# Reading a minibinder interface on a Hirschia PH domain-containing protein, mutation by mutation

The target is a PH domain-containing protein from the bacterium Hirschia, and the chain shown may be just one domain of it. The binder is an 89-residue minibinder made largely of helices.

Target sequence: MPKADMELDRWLKGLTQIIGEVLWRDWDPMDINEDPTSIDVYDPLVPGILRLLLNDAEPSEVADHLWKLEEEDLKLSVSQADTVDAANMLVNETHIYMDEHPQPNTYK

Starting binder sequence: SRRFRRRRRRLRRRLRQLSEAAQRGELWVAIMRFLYRQTRREVEENGELSEEQKERLYELADKFRDIAENGGSLEEVLEILDEVDEAVQ

Backbone model:
Amino acid sequence: MPKADMELDRWLKGLTQIIGEVLWRDWDPMDINEDPTSIDVYDPLVPGILRLLLNDAEPSEVADHLWKLEEEDLKLSVSQADTVDAANMLVNETHIYMDEHPQPNTYK
Amino acid sequence: SRRFRRRRRRLRRRLRQLSEAAQRGELWVAIMRFLYRQTRREVEENGELSEEQKERLYELADKFRDIAENGGSLEEVLEILDEVDEAVQ
């Protein structure tokens, strides 16, 4: 059990890092990703998105989440196409990660 | 330095758009910490700064860190960004 918990924690950290990188690389509503030291700026937003992706959210559900962040929390003008593209990338990269790294100890 | 000034101009524009709620959230804090690091990196990368300019920029960087830790207004942040631009000229 403790070894399985460490494997799950490591697996979650890997997916967390991927989500953060996609947000910074492909979404970037603050337009700051030309500075590589900004790579962690969106990390506070990752837990909400991770929860969606772990619950098999469809790209449209992820896009709705990003859109609410843009309109309600940030008040930023981001094209809907860019938001949809970022959501698709989040889902696609998560699926690739899960195919390459099956989630450890999910039941038994 | 010209690259840093352009980045500050673009970020200033985005910051002006942020809602009041966003100016108190975890993203706001992360942006203030980023501004702290960016300002210090400009000191490290700009070999033409005088010691007086470096000292001023470190003081301004510390103000971003203080805002990250203790809060601050958008107007304060915009003024600090203007002071950074002035300090590097």

The structures and the verdicts below were all computed; no affinity was measured, and whether any of these designs really binds is unknown.

The site on the target runs through a loop from Pro29 to Asp35, continues into a helical stretch from Pro36 to Pro44, and is completed by Asp73 to Ser77. It mixes two kinds of surface. Met30, Ile32, Val41, Tyr42, Leu74 and Leu76 offer greasy contacts, while Asp31, Glu34, Asp35, Asp40 and Asp73 supply negative charge.

The starting binder met this site with helix 1, the loop after it, and helix 3. On helix 1, Arg6, Arg7 and Arg10 made salt bridges with target acids, and Leu11 packed against target Ile32. On helix 3, Leu27, Ala30, Ile31 and Phe34 lay against the greasy patches, while Arg37 and Arg41 paired with target Asp40 and Asp35. In each round below, the mutations were made on the parent, meaning the best design up to that point.

## L11I

The first round changed Leu11, on helix 1, to isoleucine, and L11I was a poorer predicted binder than the parent. Leu11 had packed against target Ile32, and Ile11 still did. The losses came elsewhere as the modelled pose shifted: binder Arg7 lost its hydrogen bond to the backbone of Glu34, Ser19 lost its bond to the backbone of Asp73, and Gln17 came away from Leu76. Leu27 gained a contact with Pro29. The two side chains are equally greasy but differently shaped, so the change of shape may have unsettled the fit. The starting design remained the parent.

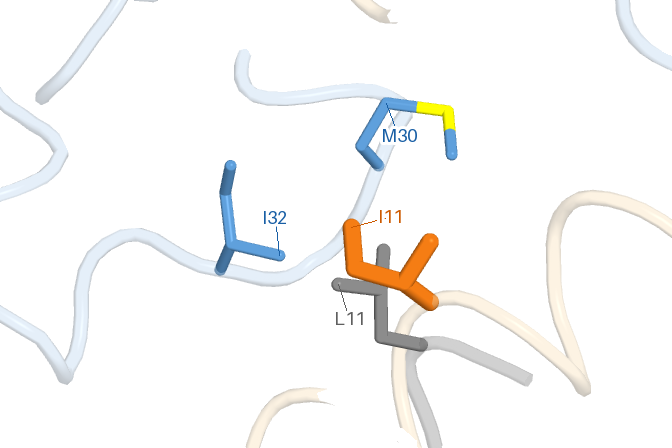
Close-up of L11I, with the old side chain in gray, the new one in orange, and target residues Met30 and Ile32 in blue. These views use one predicted model apiece and draw its polar contacts as dashes; the description keeps to bonds found in a majority of the models.

## E26I

Glu26, on helix 3, became isoleucine in this round, and the mutation was predicted to be strongly deleterious. Glu26 had rested against target Pro44, and Ile26 kept that contact. The recorded loss was at neighboring Ala30, which no longer packed on Val41. That is a small change beside such a large predicted drop, and the contacts do not really explain it. The parent stayed as it was.

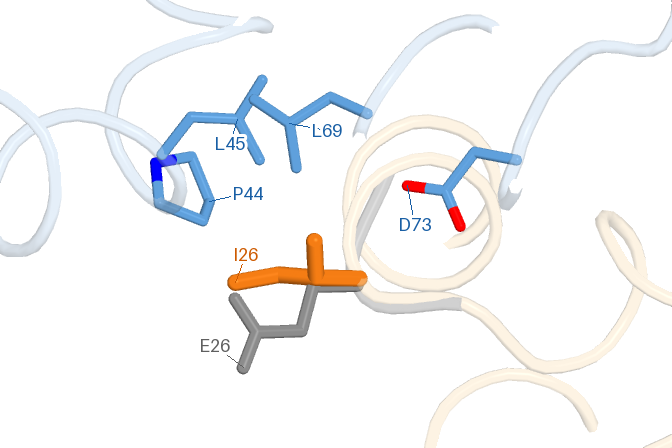
Close-up of E26I, with the old binder laid onto the new pose, near target residues Pro44, Leu45, Leu69 and Asp73.

## I31A

Here Ile31, on helix 3, was cut back to alanine, which was expected to reduce affinity severely. In the parent, Ile31 packed against target Met30. With Ala31, the model did not settle on a trustworthy arrangement, so no new contacts can be read with any certainty. The likely reason is lost bulk: alanine is too short to fill the space that isoleucine had occupied beside Met30. The mutation was not carried forward.

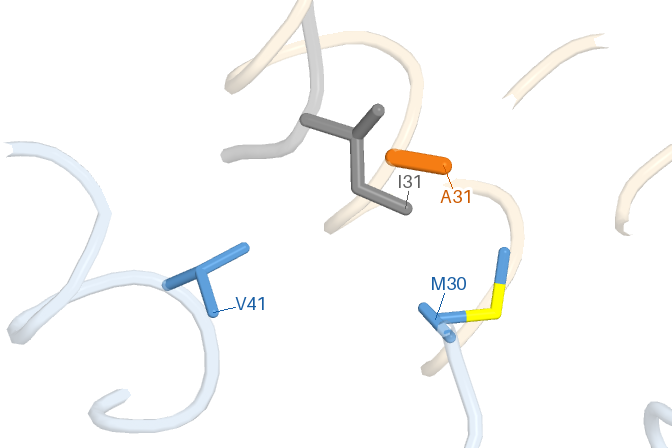
Close-up of I31A, with target residues Met30 and Val41 drawn.

## R7F/E26Q

This round paired Arg7 to phenylalanine on helix 1 with Glu26 to glutamine on helix 3, and the double mutant was a better predicted binder. Arg7 had made a salt bridge with target Asp35, packed on it, and hydrogen-bonded to the backbone of Glu34. Phe7 gave up those polar links and packed on Ile32 and Asp35 instead. Gln26 kept the contact with Pro44 that Glu26 had made. A greasy ring suits Ile32 better than a charged side chain does, which may have helped, but the mutations arrived together and this round cannot divide the credit. The double mutant became the new parent.

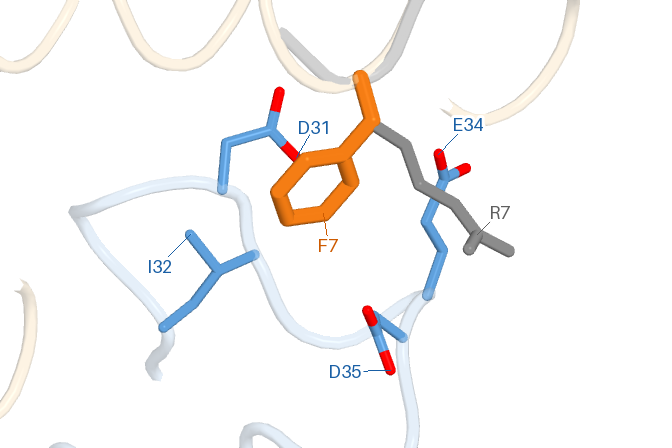
Close-up of the R7F part of the double mutant, with target residues Asp31, Ile32, Glu34 and Asp35 drawn.

## A30S

Ala30, in the middle of helix 3, was changed to serine, and A30S was predicted to be neutral. Ala30 had packed on target Val41 and Pro44. Ser30 kept both contacts, and its side chain added a hydrogen bond to the backbone of Val41. Serine is only slightly larger than alanine, so it fitted the same space; the extra bond may have been offset by the cost of burying a polar group. With no predicted gain, Ala30 stayed in the parent.

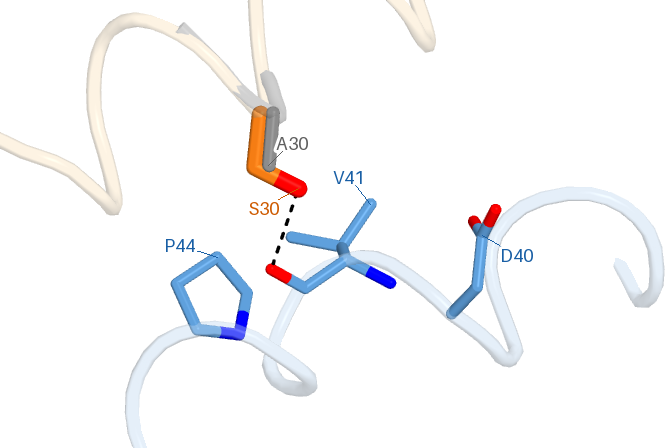
Close-up of A30S, with target residues Asp40, Val41 and Pro44 drawn.

## Q38H

Gln38, toward the end of helix 3, was replaced by histidine, and the variant was expected to be a stronger binder. Gln38 had hydrogen-bonded to target Asp35, and His38 did the same. Around it, Arg37 gained packing on Thr37 while Arg41 lost its own packing there. These contacts amount to a near-even trade and do not clearly account for the improvement. What can be said is that histidine preserved the polar link to an acidic residue. Q38H was carried forward into the new parent.

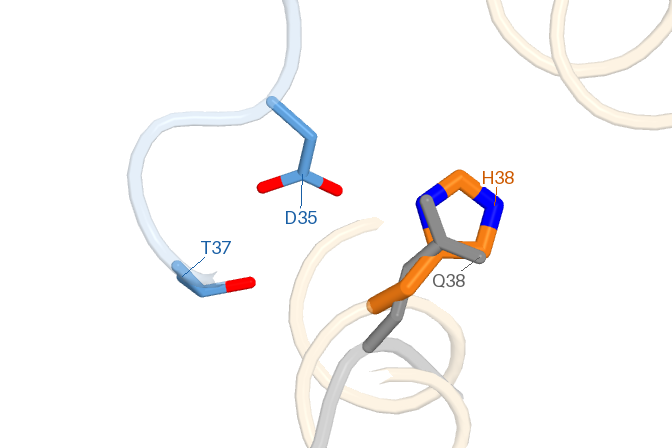
Close-up of Q38H, with target residues Asp35 and Thr37 drawn.

## L27K

In this round Leu27, on helix 3, became lysine, a change predicted to be highly damaging. Leu27 had packed against target Val41, in an area that also includes Met30, Tyr42 and Leu74. With Lys27 the model gave no dependable placement of the binder, so the new side chain has no contacts worth interpreting. The probable cause is a charged group set against a greasy surface, with nothing there to repay it for losing water. The parent kept Leu27.

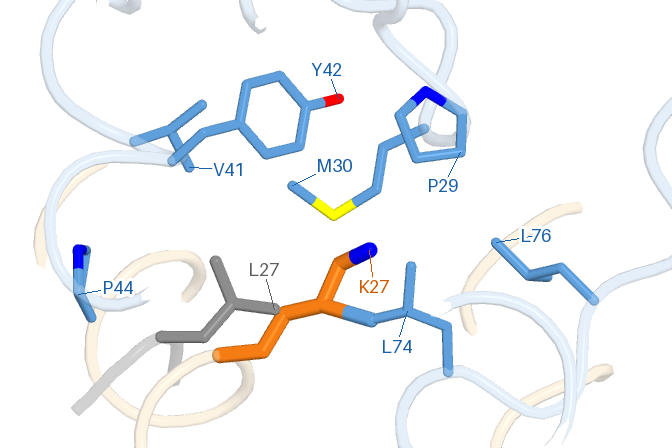
Close-up of L27K, with target residues Pro29, Met30, Val41, Tyr42, Pro44, Leu74 and Leu76 drawn.

## R14A/F34Y

Arg14 on helix 1 was shortened to alanine while Phe34 on helix 3 became tyrosine, and the pair was a poorer predicted binder. Ala14 still touched target Met30, as Arg14 had. Phe34 had packed on Ile32, Asp35, Thr37, Ser38 and Val41; Tyr34 gained a hydrogen bond to Asp35 but lost Ile32 and Val41. Phe7 also came off Ile32, Leu18 off Met30, and Leu27 off Val41, although Arg10 and Leu11 picked up contacts. The new polar bond may not have made up for the greasy contact that was lost, but the round does not show which mutation did the harm. Neither was kept.

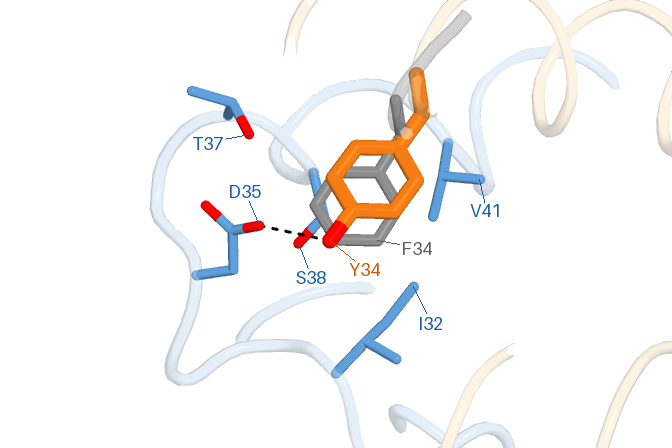
Close-up of the F34Y part of the double mutant, with target residues Ile32, Asp35, Thr37, Ser38 and Val41 drawn.

## R41E

Arg41, on helix 3, was changed to glutamate, reversing its charge, and the result was a far weaker predicted binder. Arg41 had formed a salt bridge with target Asp35 and packed on Pro36. Glu41 held no lasting contact with the target, and the pose shifted. Phe7 moved from Glu34 and Asp35 to Ser38, and Leu18 left Met30, while Arg10 gained contacts with Asp31 and Ile32. Repulsion between the new negative charge and the acidic target surface is the likely explanation. Arg41 was retained.

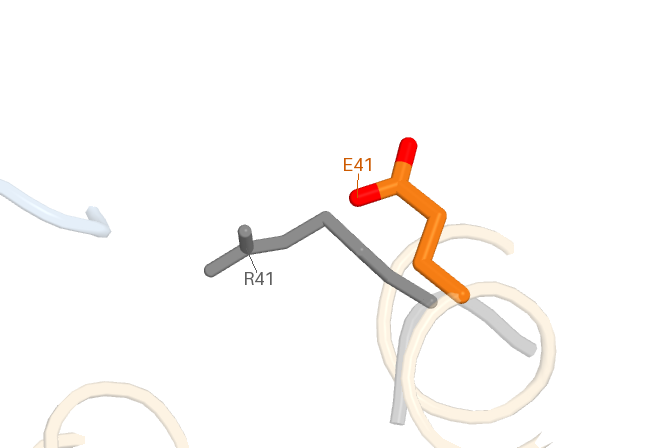
Close-up of R41E, with the old binder laid onto the new pose and no target residue close enough to be drawn.

## H38E

His38, one of the residues already carried forward, was replaced by glutamate, and this was expected to reduce affinity. His38 had hydrogen-bonded to target Asp35; Glu38 made no stable contact. The pose moved, with Phe7 again leaving Glu34 and Asp35 for Ser38 and Leu18 losing Met30. Arg6 gained a salt bridge with Asp35, and Arg10 a hydrogen bond to the backbone of Asp31. As at position 41, a negative side chain facing Asp35 would be repelled, whereas neutral glutamine had been able to bond there. His38 stayed.

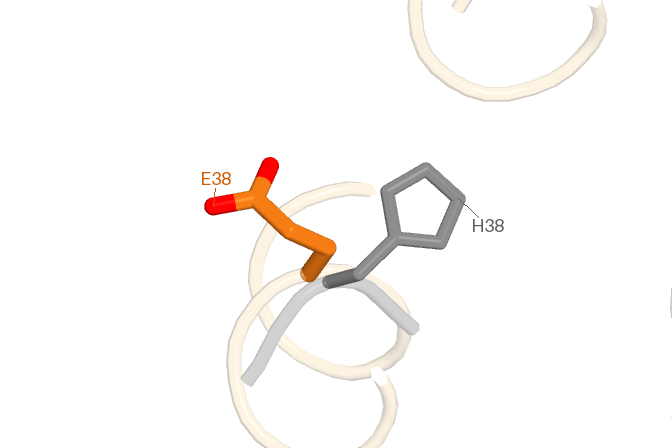
Close-up of H38E, with the old binder laid onto the new pose and no target residue close enough to be drawn.

## F7R

This round returned position 7 on helix 1 from phenylalanine to the original arginine, and the variant was a much poorer predicted binder. Phe7 had packed on target Ile32, Glu34 and Asp35. Arg7 regained its salt bridge with Asp35 and packed there, but lost Ile32 and Glu34. The pose shifted too: Leu27 came off Val41, Ser19 lost its bond to the backbone of Asp73, and Gln26 traded Pro44 for Leu69 and a bond from its own backbone to Glu72. The salt bridge apparently did not repay the loss of the greasy ring. Because position 7 changed alone, the round isolates a strong predicted preference for phenylalanine in this parent, which R7F/E26Q could not do. Phe7 was kept.

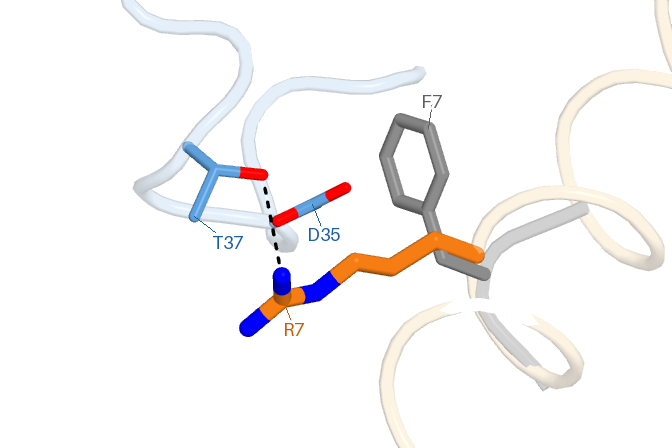
Close-up of F7R, with the old binder laid onto the new pose and target residues Asp35 and Thr37 drawn.

## L27F

Leu27, on helix 3, was enlarged to phenylalanine, and L27F was predicted to be advantageous. Leu27 had packed against target Val41. Phe27 kept that contact and also reached Met30, Tyr42 and Leu74. The larger, still greasy side chain probably covered more of this patch, consistent with the poor showing of lysine at the same position. L27F joined the parent.

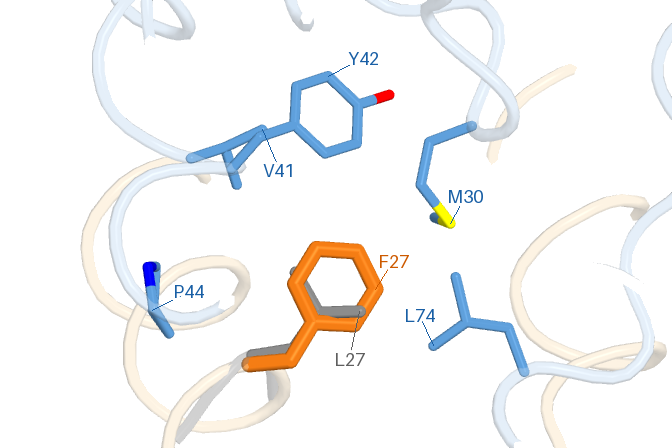
Close-up of L27F, with target residues Met30, Val41, Tyr42, Pro44 and Leu74 drawn.

## L11F/Q17R

Leu11 became phenylalanine and Gln17 became arginine, both on helix 1, and together they were predicted to be severely deleterious. Leu11 had only grazed target Met30 and Ile32, and Phe11 packed on both. Gln17 had sat loosely near Leu74, Lys75 and Leu76; Arg17 packed on Lys75 and Leu76 and bonded to the backbone of Lys75. Yet Leu15 lost Met30, Leu18 lost Leu76, and Phe7 lost Glu34. The bulkier side chains may have displaced these neighbors, though the round does not separate the two mutations. The parent was unchanged.

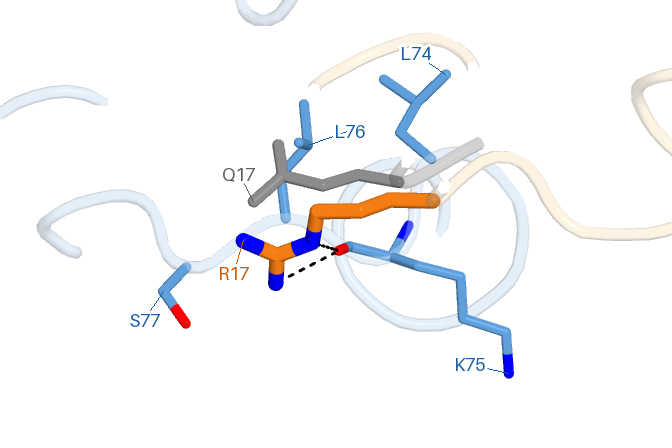
Close-up of the Q17R part of the double mutant, with target residues Leu74, Lys75, Leu76 and Ser77 drawn.

## F7Y/A22F

Phe7 on helix 1 became tyrosine and Ala22 on helix 2 became phenylalanine, and the combination was predicted to be tolerated, with no real change either way. Tyr7 still packed on target Ile32 and Asp35 and added a hydrogen bond to the backbone of Ile32, but gave up Glu34. Ala22 had barely met Asp73 and Leu74, whereas Phe22 packed on both and on Leu45. Against that, Leu15 lost Met30 and Leu18 lost Leu76. Gains and losses may have cancelled, and the separate effects remain unknown. The parent kept Phe7 and Ala22.

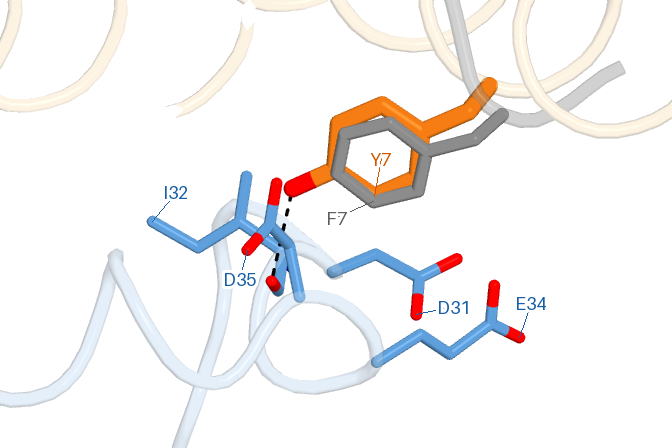
Close-up of the F7Y part of the double mutant, with target residues Asp31, Ile32, Glu34 and Asp35 drawn.

## L18F

Leu18, in the loop after helix 1, was changed to phenylalanine, and the variant was expected to be a far weaker binder. Leu18 had packed on target Met30 and Leu76. Phe18 kept Met30 but exchanged Leu76 for Leu74. Leu15 and Ile31 both lost their packing on Met30, and the backbone bond from Ser19 moved from Leu74 to Asp73. The larger ring may have crowded the other side chains gathered around Met30. Leu18 remained.

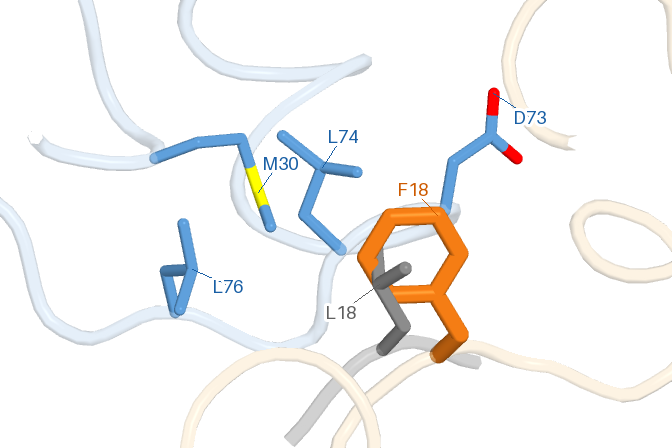
Close-up of L18F, with target residues Met30, Asp73, Leu74 and Leu76 drawn.

## F7N

Position 7 changed again, this time from phenylalanine to asparagine, and the mutation was predicted to be very damaging. Phe7 had packed on target Ile32, Glu34 and Asp35; Asn7 merely brushed the two acids and lost Ile32. Arg6 gained a salt bridge with Glu34, but Arg10 lost its own with Asp31, and Arg37 and Arg41 lost packing on Thr37 and Asp35. A small polar side chain cannot replace the greasy surface of the ring, which is the likely reason. Phe7 was retained.

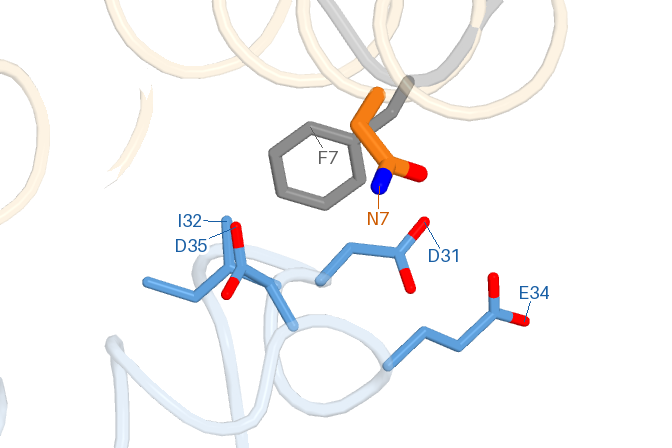
Close-up of F7N, with target residues Asp31, Ile32, Glu34 and Asp35 drawn.

## L15R

Leu15, on helix 1, was replaced by arginine, and L15R was a drastically poorer predicted binder. Leu15 had packed against target Met30. With Arg15 the model reached no reliable bound arrangement, so its contacts cannot be compared. A charged side chain in place of a greasy one beside Met30 is the plausible cause. The parent stood.

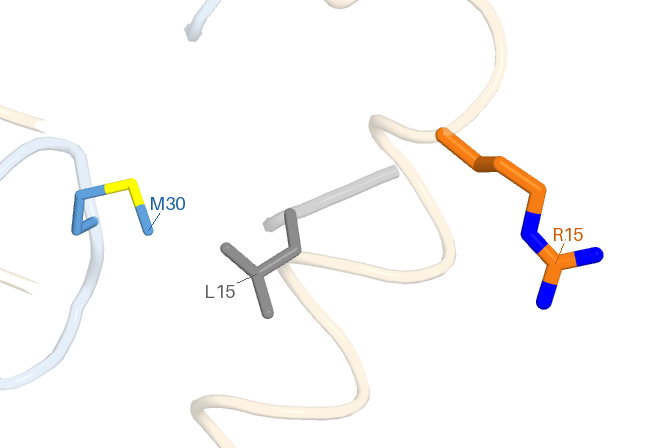
Close-up of L15R, with the variant laid onto the parent's pose and target residue Met30 drawn.

## The final design

The best design overall was therefore the parent left by L27F. It carries R7F, E26Q, L27F and Q38H, and it is expected to be a far stronger binder than the starting design.

Final binder sequence: SRRFRRFRRRLRRRLRQLSEAAQRGQFWVAIMRFLYRHTRREVEENGELSEEQKERLYELADKFRDIAENGGSLEEVLEILDEVDEAVQ

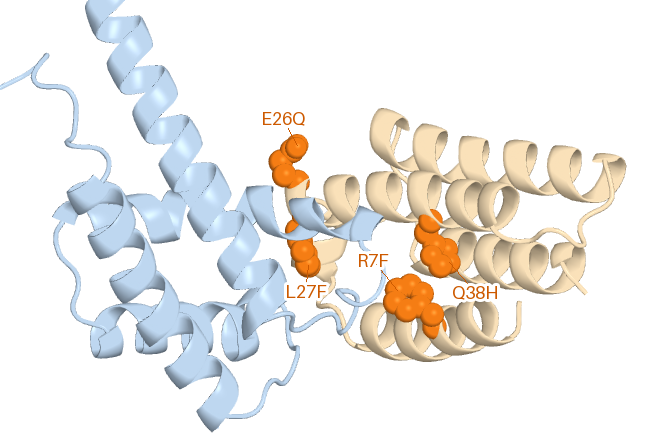
The whole final complex, with the target in pale blue, the binder in pale orange, and the side chains that differ from the start shown as orange spheres.

## What this target wants from a binder

The predictions favor a greasy core flanked by positive charge. Around target Met30, they favor leucine at binder positions 15 and 18 and isoleucine at 31. Arginine at 15, phenylalanine at 18 and alanine at 31 all fared far worse, so both charge and the wrong size are best avoided there. Position 27, facing Val41, Tyr42 and Leu74, favors a large greasy side chain: phenylalanine over leucine, and either over lysine.

Position 7, beside Ile32 and Asp35, favors an aromatic ring. Phenylalanine clearly beat arginine and asparagine; tyrosine looked acceptable, but was seen only alongside A22F. Position 34 appears to prefer phenylalanine to tyrosine, with the caveat that R14A came with that change. Position 30 accepts small side chains, alanine or serine.

Near Asp35, the predictions favor arginine at 41 and histidine at 38, with glutamine second at 38. Glutamate was unfavorable at both, so negative charge facing this acidic surface is to be avoided. Arg10 and Arg37 also pair with target acids in the final model, though neither was mutated.

Other positions teach less. Leucine was preferred to isoleucine at 11, and phenylalanine there failed only in company with Q17R. At 26, isoleucine did badly for reasons the contacts do not show, and the benefit of glutamine was never separated from that of R7F. A salt bridge or an added hydrogen bond was not enough by itself: the predictions favored such links when they did not cost the greasy contacts around them.